Reading an antibody interface on a PqqD family protein, one swap at a time

How does an antibody hold a surface that is greasy and charged at once? This site on a PqqD family protein from Allobranchiibius sets that problem. Leu35, Pro36, Ile37, Leu39 and Phe80 offer nonpolar surface, while Asp16, Glu40 and Glu83 carry negative charge and Arg30, Arg32, Arg86 and Arg87 positive charge. The strand around Ala38 to Glu40 also exposes backbone that can hydrogen-bond. A binder must satisfy all of this together.

Everything here is computed: none of these antibodies has been made or tested, and the structures and binding effects are predictions. Residues are counted straight along each chain as shown, not by an antibody numbering scheme.

Target sequence: MQPAYVVPDGVAWVVDEDGGPHGPAVYLTRVRAGLPIALEGPAAQIWDAARSMPEDEITAEVALATGQTPDTVRDSVESFLRELLRRGLLQVREPDQGAVDG

Starting antibody, VH and VL: VH: EVQLVESGGGLVQPGGSLRLSCAASGFTLSYHFMNWVRQAPGKGLEWVSYIMRTSGITYYADSVKGRFTISRDNAKNSLYLQMNSLRAEDTAVYYCARGLGDDLGMNEVGNFDYWGQGTLVTVSS VL: DIVMTQSPLSLPVTPGEPASISCRSSQSLDDPDADGFIDWYLQKPGQSPQLLIYLLSDRASGVPDRFSGSGSGTDFTLKISRVEAEDVGVYYCMQSYDGLTFGQGTRLEIK

Folding the sequences together gives this model.
């Protein structure tokens, strides 16, 4: 299955295994602009699920990873995904061969 | 309650050294990017340095690079600025400032949501 | 370094009237996929700076709705829809597109 989102070409990332009390942290940096951003805990789980899973599986994966139900986390996941898109830390995967939903 | 309290400012001669401290309470300092920002008397704000949360990687303004060192002590929940080879133009109030963090665990270098009250450093003959 | 130039440097305002502060960057701060490389800070007399607006237009916790930020490219604006006496102080913009640099400040005063 293709992931719903991709990391933009201008964004580099690395996992810091010693990230803190909520497990490994993800450090993001834009190669042309901006300053480092750190994601940990739920934020890191959402970012990782988004770039790994199809859209309809993201909320369930985050719920599983955080020990919660999909209904409990849905609004936060969807809101944070919009924020990641607004910040340019993820982008929507384009369909193969330029196909566009109409 | 989040608080940041700077200390260690004072009068020092050019070429001298001084170490500033910033004691944090109400949050765990090592979970945030931390910054020093200074303000010369009657002047505007100038960013000085930041330290990454866990790696200890540091960044400096060109005006202080090679002379100033930012560090932290996680056990004491404190941030430091070691200032060497001080010059008259380093005279300023020095603030520590916390980078913004959200409830989900996204943390930023900038967007300084909490500032200390500042400590004055005067470099004068 | 990116230079941030504020205007006006001094802004006397009658209470209850709107105010507008401009910040111009020496190069475009646009990104094709992202906005939000501008913060605004207020330093009230005798106090430390406080965050008003971050990521271009987001209000910090506790900041009243009468403050708003906008802009793009090289031109950024902080607006106060109705100035109150507690708004006096020096306003700074800051860019975080490449490094961190502040504007020189705009002193808002009640006339």
């Amino acid at each position: 299955m293709q992931p719903a989102y991709v990391v933009p070409d201008g964004v580099a990332w690395v996992v810091d295994e010693d990230g803190g009390p909520h497990g490994p942290a993800v450090y993001l940096t834009r190669v042309r602009a901006g300053l480092p951003i750190a994601l940990e805990g739920p934020a890191a789980q959402i970012w990782d699920a988004a770039r790994s899973m199809p859209e309809d599986e993201i909320t369930a994966e985050v719920a599983l990873a955080t020990g919660q139900t999909p209904d409990t986390v849905r609004d936060s996941v969807e809101s944070f995904l919009r924020e990641l898109l607004r910040r340019g830390l993820l982008q929507v995967r384009e369909p193969d061969q330029g196909a566009v939903d109409g | 309650e989040v608080q940041l309290v700077e200390s260690g400012g004072g009068l020092v001669q050019p070429g001298g050294s001084l170490r500033l401290s910033c004691a944090a309470s109400g949050f765990t300092l090592s979970y945030h990017f931390m910054n020093w920002v200074r303000q010369a008397p009657g002047k505007g704000l100038e960013w000085v340095s930041y330290i990454m949360r866990t790696s200890g990687i540091t960044y400096y303004a060109d005006s202080v690079k090679g002379r100033f060192t930012i560090s932290r002590d996680n056990a004491k929940n404190s941030l430091y600025l070691q200032m060497n080879s001080l010059r008259a133009e380093d005279t300023a109030v020095y603030y520590c400032a916390r980078g913004l963090g959200d409830d989900l665990g996204m943390n930023e270098v900038g967007n300084f949501d909490y500032w200390g009250q500042g400590t004055l450093v005067t470099v004068s003959s | 370094d990116i230079v941030m130039t504020q205007s006006p440097l001094s802004l006397p305002v009658t209470p209850g009237e709107p105010a507008s502060i401009s910040c111009r960057s020496s190069q475009s701060l646009d990104d094709p996929d992202a906005d939000g490389f501008i913060d605004w800070y207020l330093q009230k007399p005798g106090q430390s700076p406080q965050l008003l607006i971050y990521l271009l237009s987001d209000r910090a916790s506790g900041v009243p709705d009468r403050f708003s930020g906008s802009g793009s490219g090289t031109d950024f604006t902080l607006k106060i829809s109705r100035v109150e006496a507690e708004d006096v102080g020096v306003y700074y913009c800051m860019q975080s597109y490449d490094g961190l640099t502040f504007g020189q400040g705009t002193r808002l005063e009640i006339k």

The starting antibody is the first current lead. What should we expect from a variant with three swaps: VH threonine 54 to isoleucine (CDR-H2), VH glycine 105 to arginine (CDR-H3) and VL glycine 99 to tyrosine (CDR-L3)? Predicted affinity decreases sharply, and the lead stays. In the lead, VH Thr54 hydrogen-bonds to target Asp16 and Tyr27, VH Gly105 pairs backbone to backbone with target Glu40, and VL Gly99 only grazes target Leu35. The variant has no dependable modelled pose, so its contacts are unknown. Isoleucine cannot replace threonine's side-chain hydrogen bonds, which may contribute, but the three effects cannot be separated.

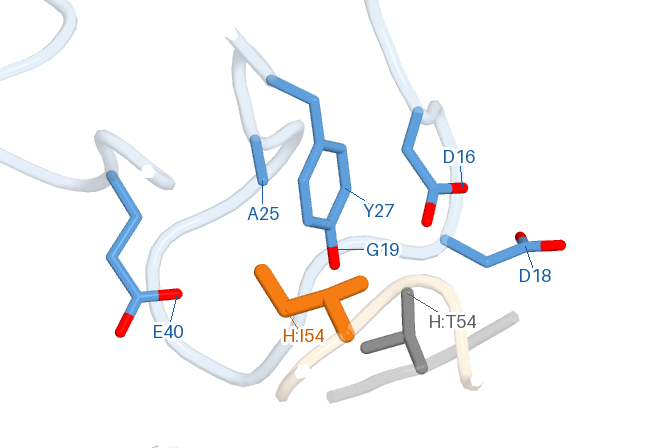
VH threonine 54 to isoleucine, laid onto the earlier design's pose, with the old side chain gray, the new one orange and target residues including Asp16, Tyr27 and Glu40 blue. In every panel, a dashed line is a polar contact in that particular model; the text follows the consensus of the predictions, so the two can differ.

Next, VH tyrosine 50 to glutamate and threonine 54 to tyrosine, both in CDR-H2, join methionine 106 to leucine in CDR-H3. Does the variant beat the current lead? No; the combination is predicted to impair binding severely. VH Tyr50 rests against target Leu35, Thr54 bonds to Asp16 and Tyr27, and Met106 covers Ile37, Leu39 and Phe80. No new contacts can be read reliably. Placing a charged glutamate where an aromatic ring met leucine is a likely problem, though not a proven one within this trio.

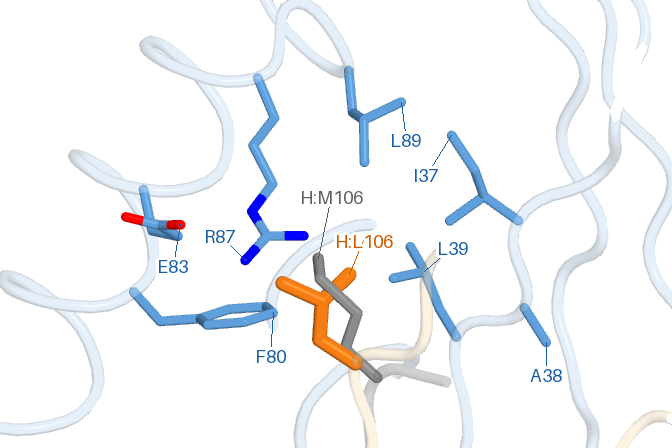
VH methionine 106 to leucine, near target Ile37, Leu39 and Phe80.

What does a single swap of VH glutamate 108 to lysine, in CDR-H3, do? Predicted affinity falls steeply. In the lead, Glu108 forms a salt bridge with target Arg87. The variant's pose is too uncertain to interpret, but lysine reverses the charge, so attraction to Arg87 would probably become repulsion.

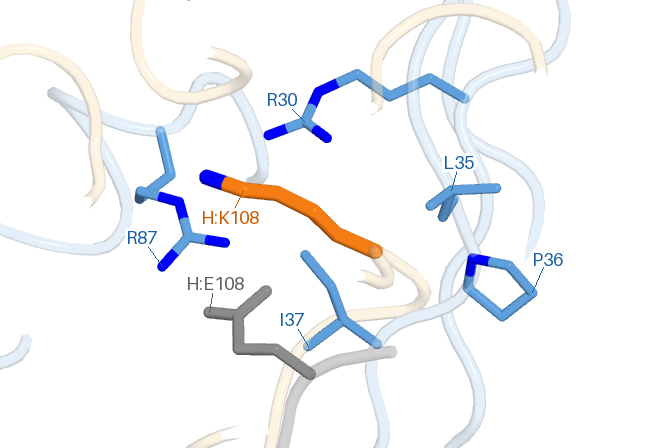
VH glutamate 108 to lysine, laid onto the earlier design's pose, near target Arg87, Pro36 and Arg30.

VL Leu100, in CDR-L3, touches target Leu35. How does leucine 100 to tyrosine compare with the lead? It is predicted to impair binding by a wide margin. Tyr100 still meets Leu35, but elsewhere VH Phe33 loses Ile37 and VH Thr54 loses its hydrogen bond to Asp16. The larger, more polar tyrosine may fit this spot poorly and disturb its surroundings.

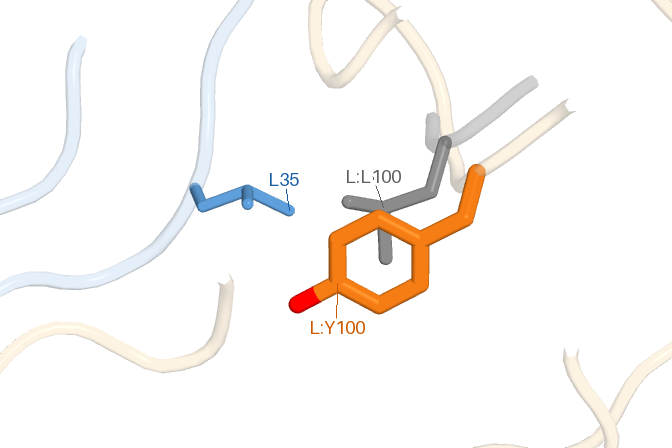
VL leucine 100 to tyrosine, beside target Leu35.

Now consider VH aspartate 102 to glutamate and glycine 105 to glutamine, both in CDR-H3, with VL tyrosine 97 to isoleucine in CDR-L3. Better or worse? Much worse, by prediction. VH Asp102 merely grazes target Phe80, Gly105 shares a backbone hydrogen bond with Glu40, and VL Tyr97 lies on Ala33 while pairing by backbone with Gly34. The variant yields no trustworthy contacts. Losing Tyr97's aromatic ring may matter, but the blame cannot be assigned.

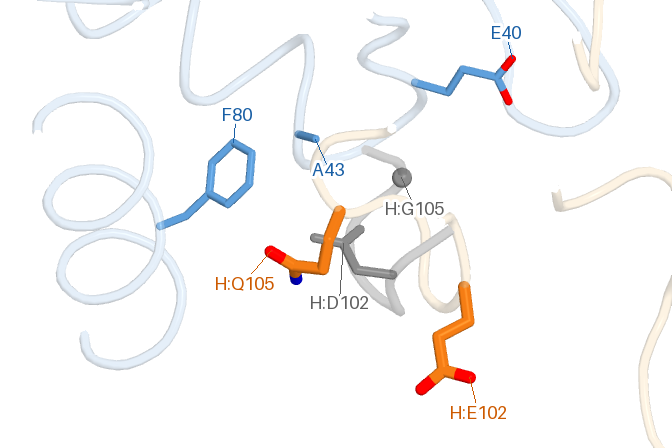
VH glycine 105 to glutamine and aspartate 102 to glutamate, near target Glu40, Ala43 and Phe80.

Can VH valine 109, in CDR-H3, become methionine? Predicted affinity decreases, plainly though not drastically. Val109 sits on target Leu35 and Pro36; Met109 keeps only Leu35. VH Tyr50 also loses Leu35, Thr54 loses Asp16, and VL Phe37 loses Arg30. The longer side chain may be too big for this place.

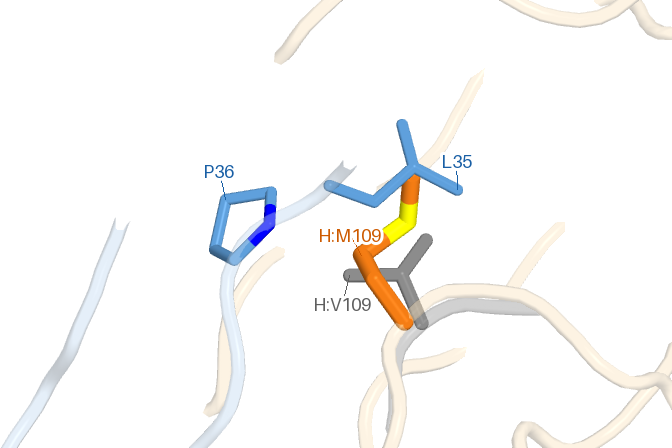
VH valine 109 to methionine, with target Leu35 and Pro36.

What if VH glycine 105 alone changes to asparagine? The variant is predicted to bind far less well. Yet its backbone hydrogen bond to target Glu40 survives, and VL Asp33 even gains a salt bridge with Arg32. The contacts do not account for the loss; a side chain where glycine had none is one possible cause.

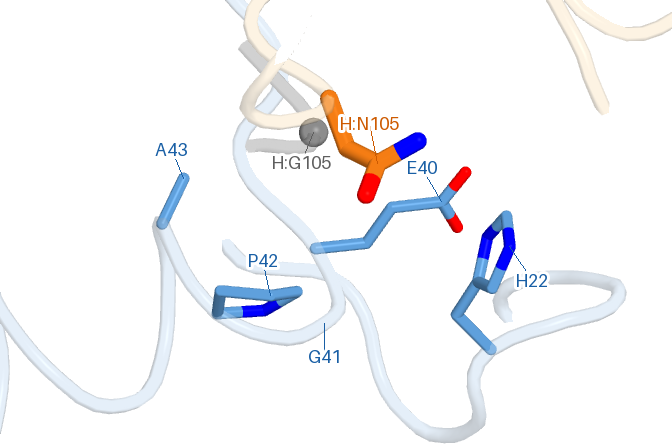
VH glycine 105 to asparagine, near target Glu40, Pro42 and Ala43.

VH Gly101, in CDR-H3, makes no steady target contact. What does glycine 101 to arginine do? It is predicted to improve binding, and the swap is carried forward in a new current lead. Arg101 forms a salt bridge with target Glu40 and lies against it. VH Asn107 also gains side-chain contact with Ala38, including a hydrogen bond to its backbone, and VL Asp33 gains a backbone pairing with Gly88, while VH Phe33 loses Ile37. Opposite charges offer a simple explanation for much of the gain.

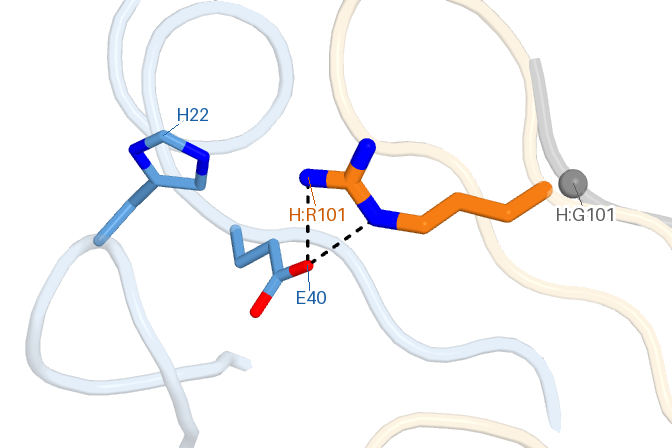
VH glycine 101 to arginine, near target Glu40 and His22.

From this lead, try VH threonine 54 to arginine and serine 55 to arginine in CDR-H2, plus VL serine 96 to threonine in CDR-L3. Does more positive charge help? Predicted affinity decreases. Arg54 gives up the hydrogen bonds to target Asp16 and Tyr27 and lies on Gly19 and Gly20 instead; Arg55 only skims Asp16 and Tyr27. VL residue 96 remains peripheral near Leu35. VL Asp33 gains Pro8, but VH Arg53 loses Ala38. Trading threonine's hydrogen bonds for looser contacts may be costly.

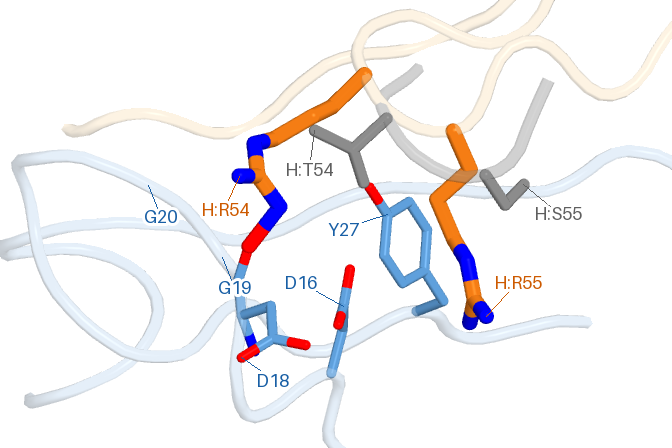
VH threonine 54 to arginine and serine 55 to arginine, near target Asp16, Gly19 and Tyr27.

What does VL serine 96 to threonine do by itself? Predicted affinity is essentially unchanged, and the lead stays. Serine grazes target Gly34 and Leu35; threonine grazes Leu35. Both are small and polar, and neither seems to carry much of the interface. This swap therefore looks unlikely to explain the previous variant's loss.

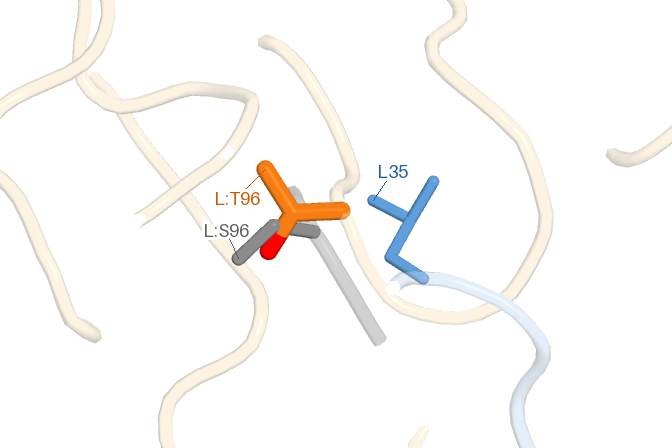
VL serine 96 to threonine, beside target Leu35.

VH Asn107, in CDR-H3, meets target Ala38 through both backbone and side chain. How does asparagine 107 to proline fare? It is predicted to impair binding severely. No reliable pose emerges, so the lost contacts cannot be listed. Proline's ring restricts the backbone and limits its hydrogen bonding, a probable conflict with the pairing to Ala38.

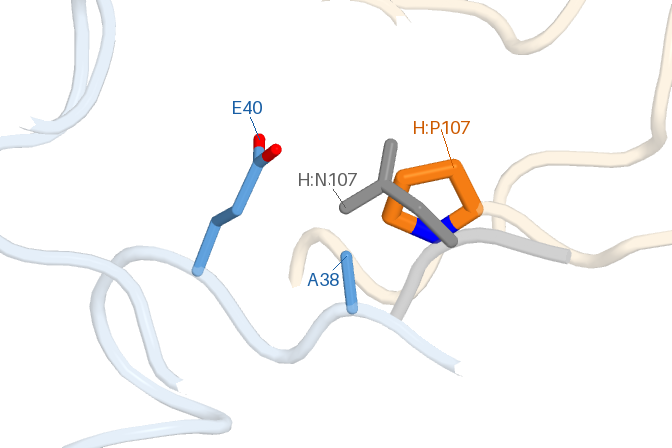
VH asparagine 107 to proline, near target Ala38 and Glu40.

VL leucine 100 to tyrosine returns, now alongside VH Arg101. Does the new background change the answer? No: predicted affinity again drops heavily. Tyr100 still touches target Leu35 and VL Phe37 gains Ala33, but VH Arg53 loses Ala38, Thr54 loses its bond to Tyr27, and Val109 loses Leu35. As before, tyrosine's size and polarity may suit this spot less well than leucine's.

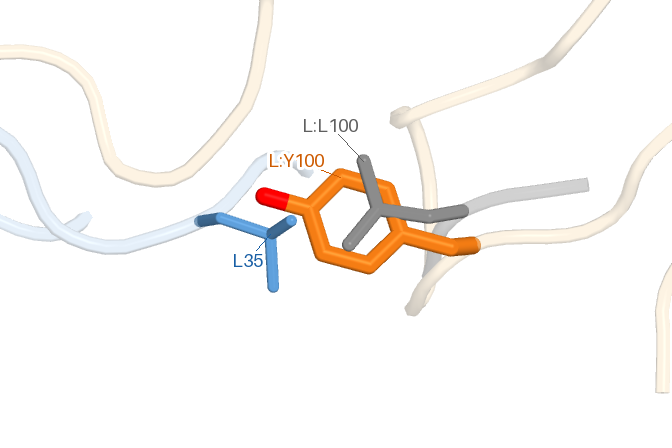
VL leucine 100 to tyrosine in the later lead, beside target Leu35.

Next come VH threonine 54 to arginine, VH leucine 104 to methionine in CDR-H3, and VL alanine 34 to valine in CDR-L1. What is the combined effect? A large predicted loss of affinity. Arg54 swaps the bonds to target Asp16 and Tyr27 for contact with Gly20. Met104 keeps Leu104's backbone pairing with Ala43 and its contact with Phe80, whereas Val34 has only glancing contact around Arg87, where Ala34 sat firmly. The whole pose shifts: VH Asn107 loses its side-chain contacts with Ala38, and VL Asp33 its pairing with Gly88. Lost polar contacts may contribute, but no single swap can be blamed.

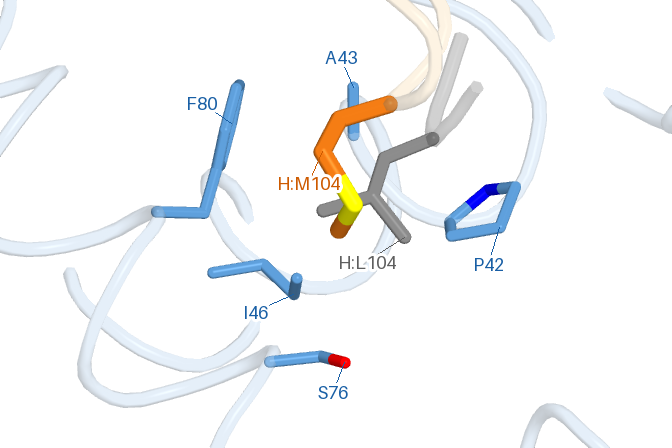
VH leucine 104 to methionine, near target Ala43, Ile46 and Phe80.

Could an aromatic ring serve at VH 109, with valine 109 to phenylalanine? The variant is predicted to bind much more weakly. Val109 covers target Leu35 and Pro36, and no confident arrangement replaces it. Phenylalanine is nonpolar too, so size is the likelier difficulty, in keeping with the methionine result.

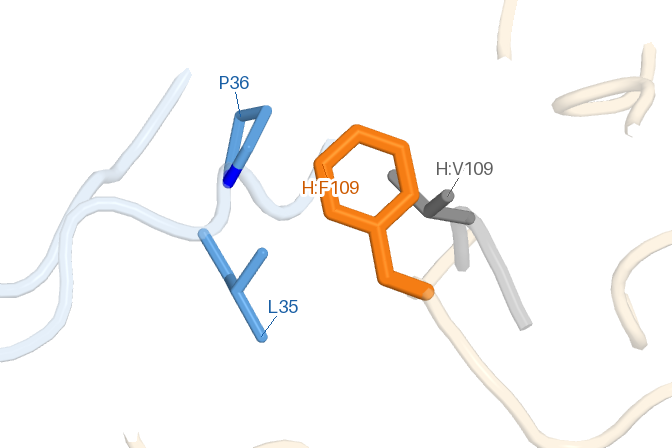
VH valine 109 to phenylalanine, near target Leu35 and Pro36.

If VH asparagine 107 becomes alanine, what is lost? Almost nothing in predicted affinity, which stays about level. Ala107 retains the backbone hydrogen bond to target Ala38 but loses the side-chain bond and packing. VH Arg53 also loses Ala38, Thr54 loses Tyr27, and VL Phe37 trades Arg30 for Ala33 and Gly34. Alanine, unlike proline, leaves the backbone free to pair, which may be what counts here.

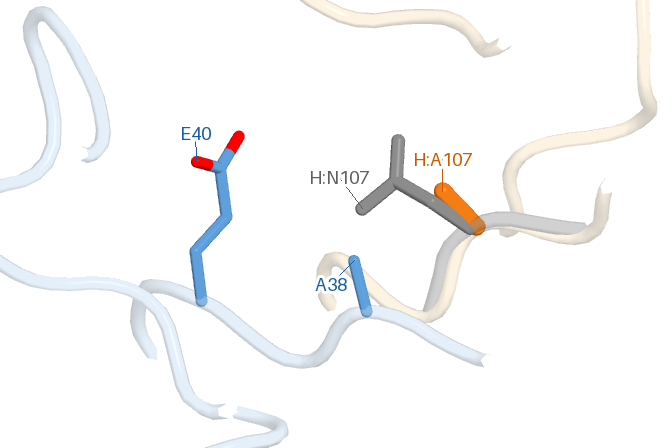
VH asparagine 107 to alanine, near target Ala38 and Glu40.

What about VH arginine 53 to isoleucine in CDR-H2, VH leucine 100 to arginine in CDR-H3 and VL glycine 99 to threonine in CDR-L3, all at once? Together they are predicted to improve binding, and all three are carried forward with VH Arg101 as the current lead. The contacts do not explain why. Arg53 had a salt bridge with target Glu40, a hydrogen bond to the backbone of Gly19, and contact with Tyr27 and Ala38; Ile53 only skims this area. Arg100 sits near the like-charged Arg87, and VL Thr99, like Gly99, just grazes Leu35. Credit belongs to the set, not to any member.

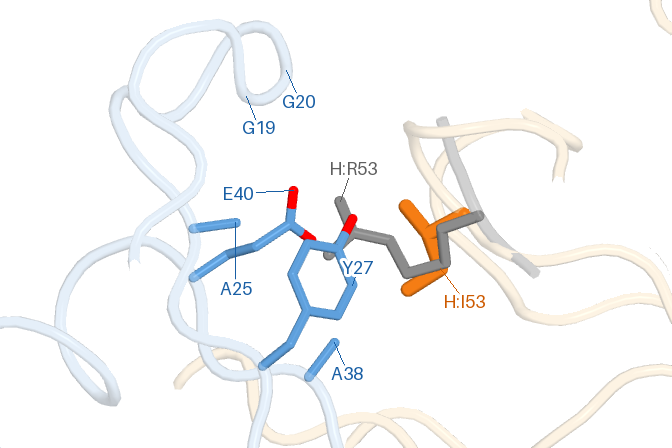
VH arginine 53 to isoleucine, near target Gly19, Tyr27, Ala38 and Glu40.

Finally, does VL serine 96 to alanine matter? Predicted affinity holds steady, so the lead is kept. Alanine, like serine, only brushes target Leu35. VH Ile53 gains Ala38 while Thr54 loses Gly19. The small change in polarity appears to matter little at this edge position.

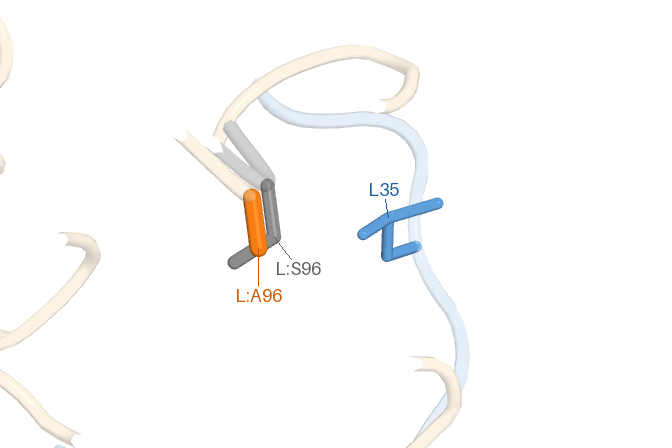
VL serine 96 to alanine, beside target Leu35.

The overall best design is thus the start plus VH arginine 53 to isoleucine, leucine 100 to arginine and glycine 101 to arginine, and VL glycine 99 to threonine. Its predicted affinity is far above the start's, with a confident modelled interface.

Best design, VH and VL: VH: EVQLVESGGGLVQPGGSLRLSCAASGFTLSYHFMNWVRQAPGKGLEWVSYIMITSGITYYADSVKGRFTISRDNAKNSLYLQMNSLRAEDTAVYYCARGRRDDLGMNEVGNFDYWGQGTLVTVSS VL: DIVMTQSPLSLPVTPGEPASISCRSSQSLDDPDADGFIDWYLQKPGQSPQLLIYLLSDRASGVPDRFSGSGSGTDFTLKISRVEAEDVGVYYCMQSYDTLTFGQGTRLEIK

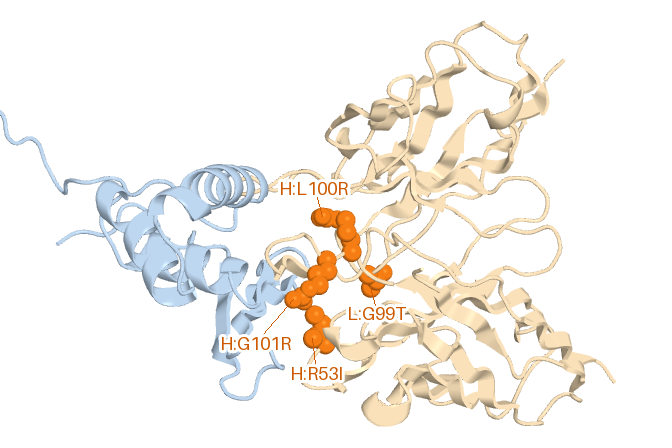
The whole final complex, with the target pale blue, the binder pale orange and the side chains that differ from the start shown as orange spheres.

What does this target want from a binder? The predictions favor a CDR-H3 that pairs by backbone with target Ala38, Glu40 and Ala43. At VH 105, keep glycine: asparagine alone costs much, even with the pairing intact. At VH 107, avoid proline; alanine serves about as well as asparagine. Charge should complement the target: arginine at VH 101 for Glu40, and glutamate rather than lysine at VH 108 for Arg87. Near Leu35, compact nonpolar side chains do best, with valine at VH 109 over methionine or phenylalanine, and leucine at VL 100 over tyrosine. A small polar threonine at VH 54 looks worth keeping, since every variant that replaces it loses, though always alongside other swaps. Aromatic residues at VH 50 and VL 97 also merit caution, on similarly mixed evidence. VL 96 tolerates serine, threonine or alanine. The gain from VH Ile53, VH Arg100 and VL Thr99 is best treated as a package until each is tried alone.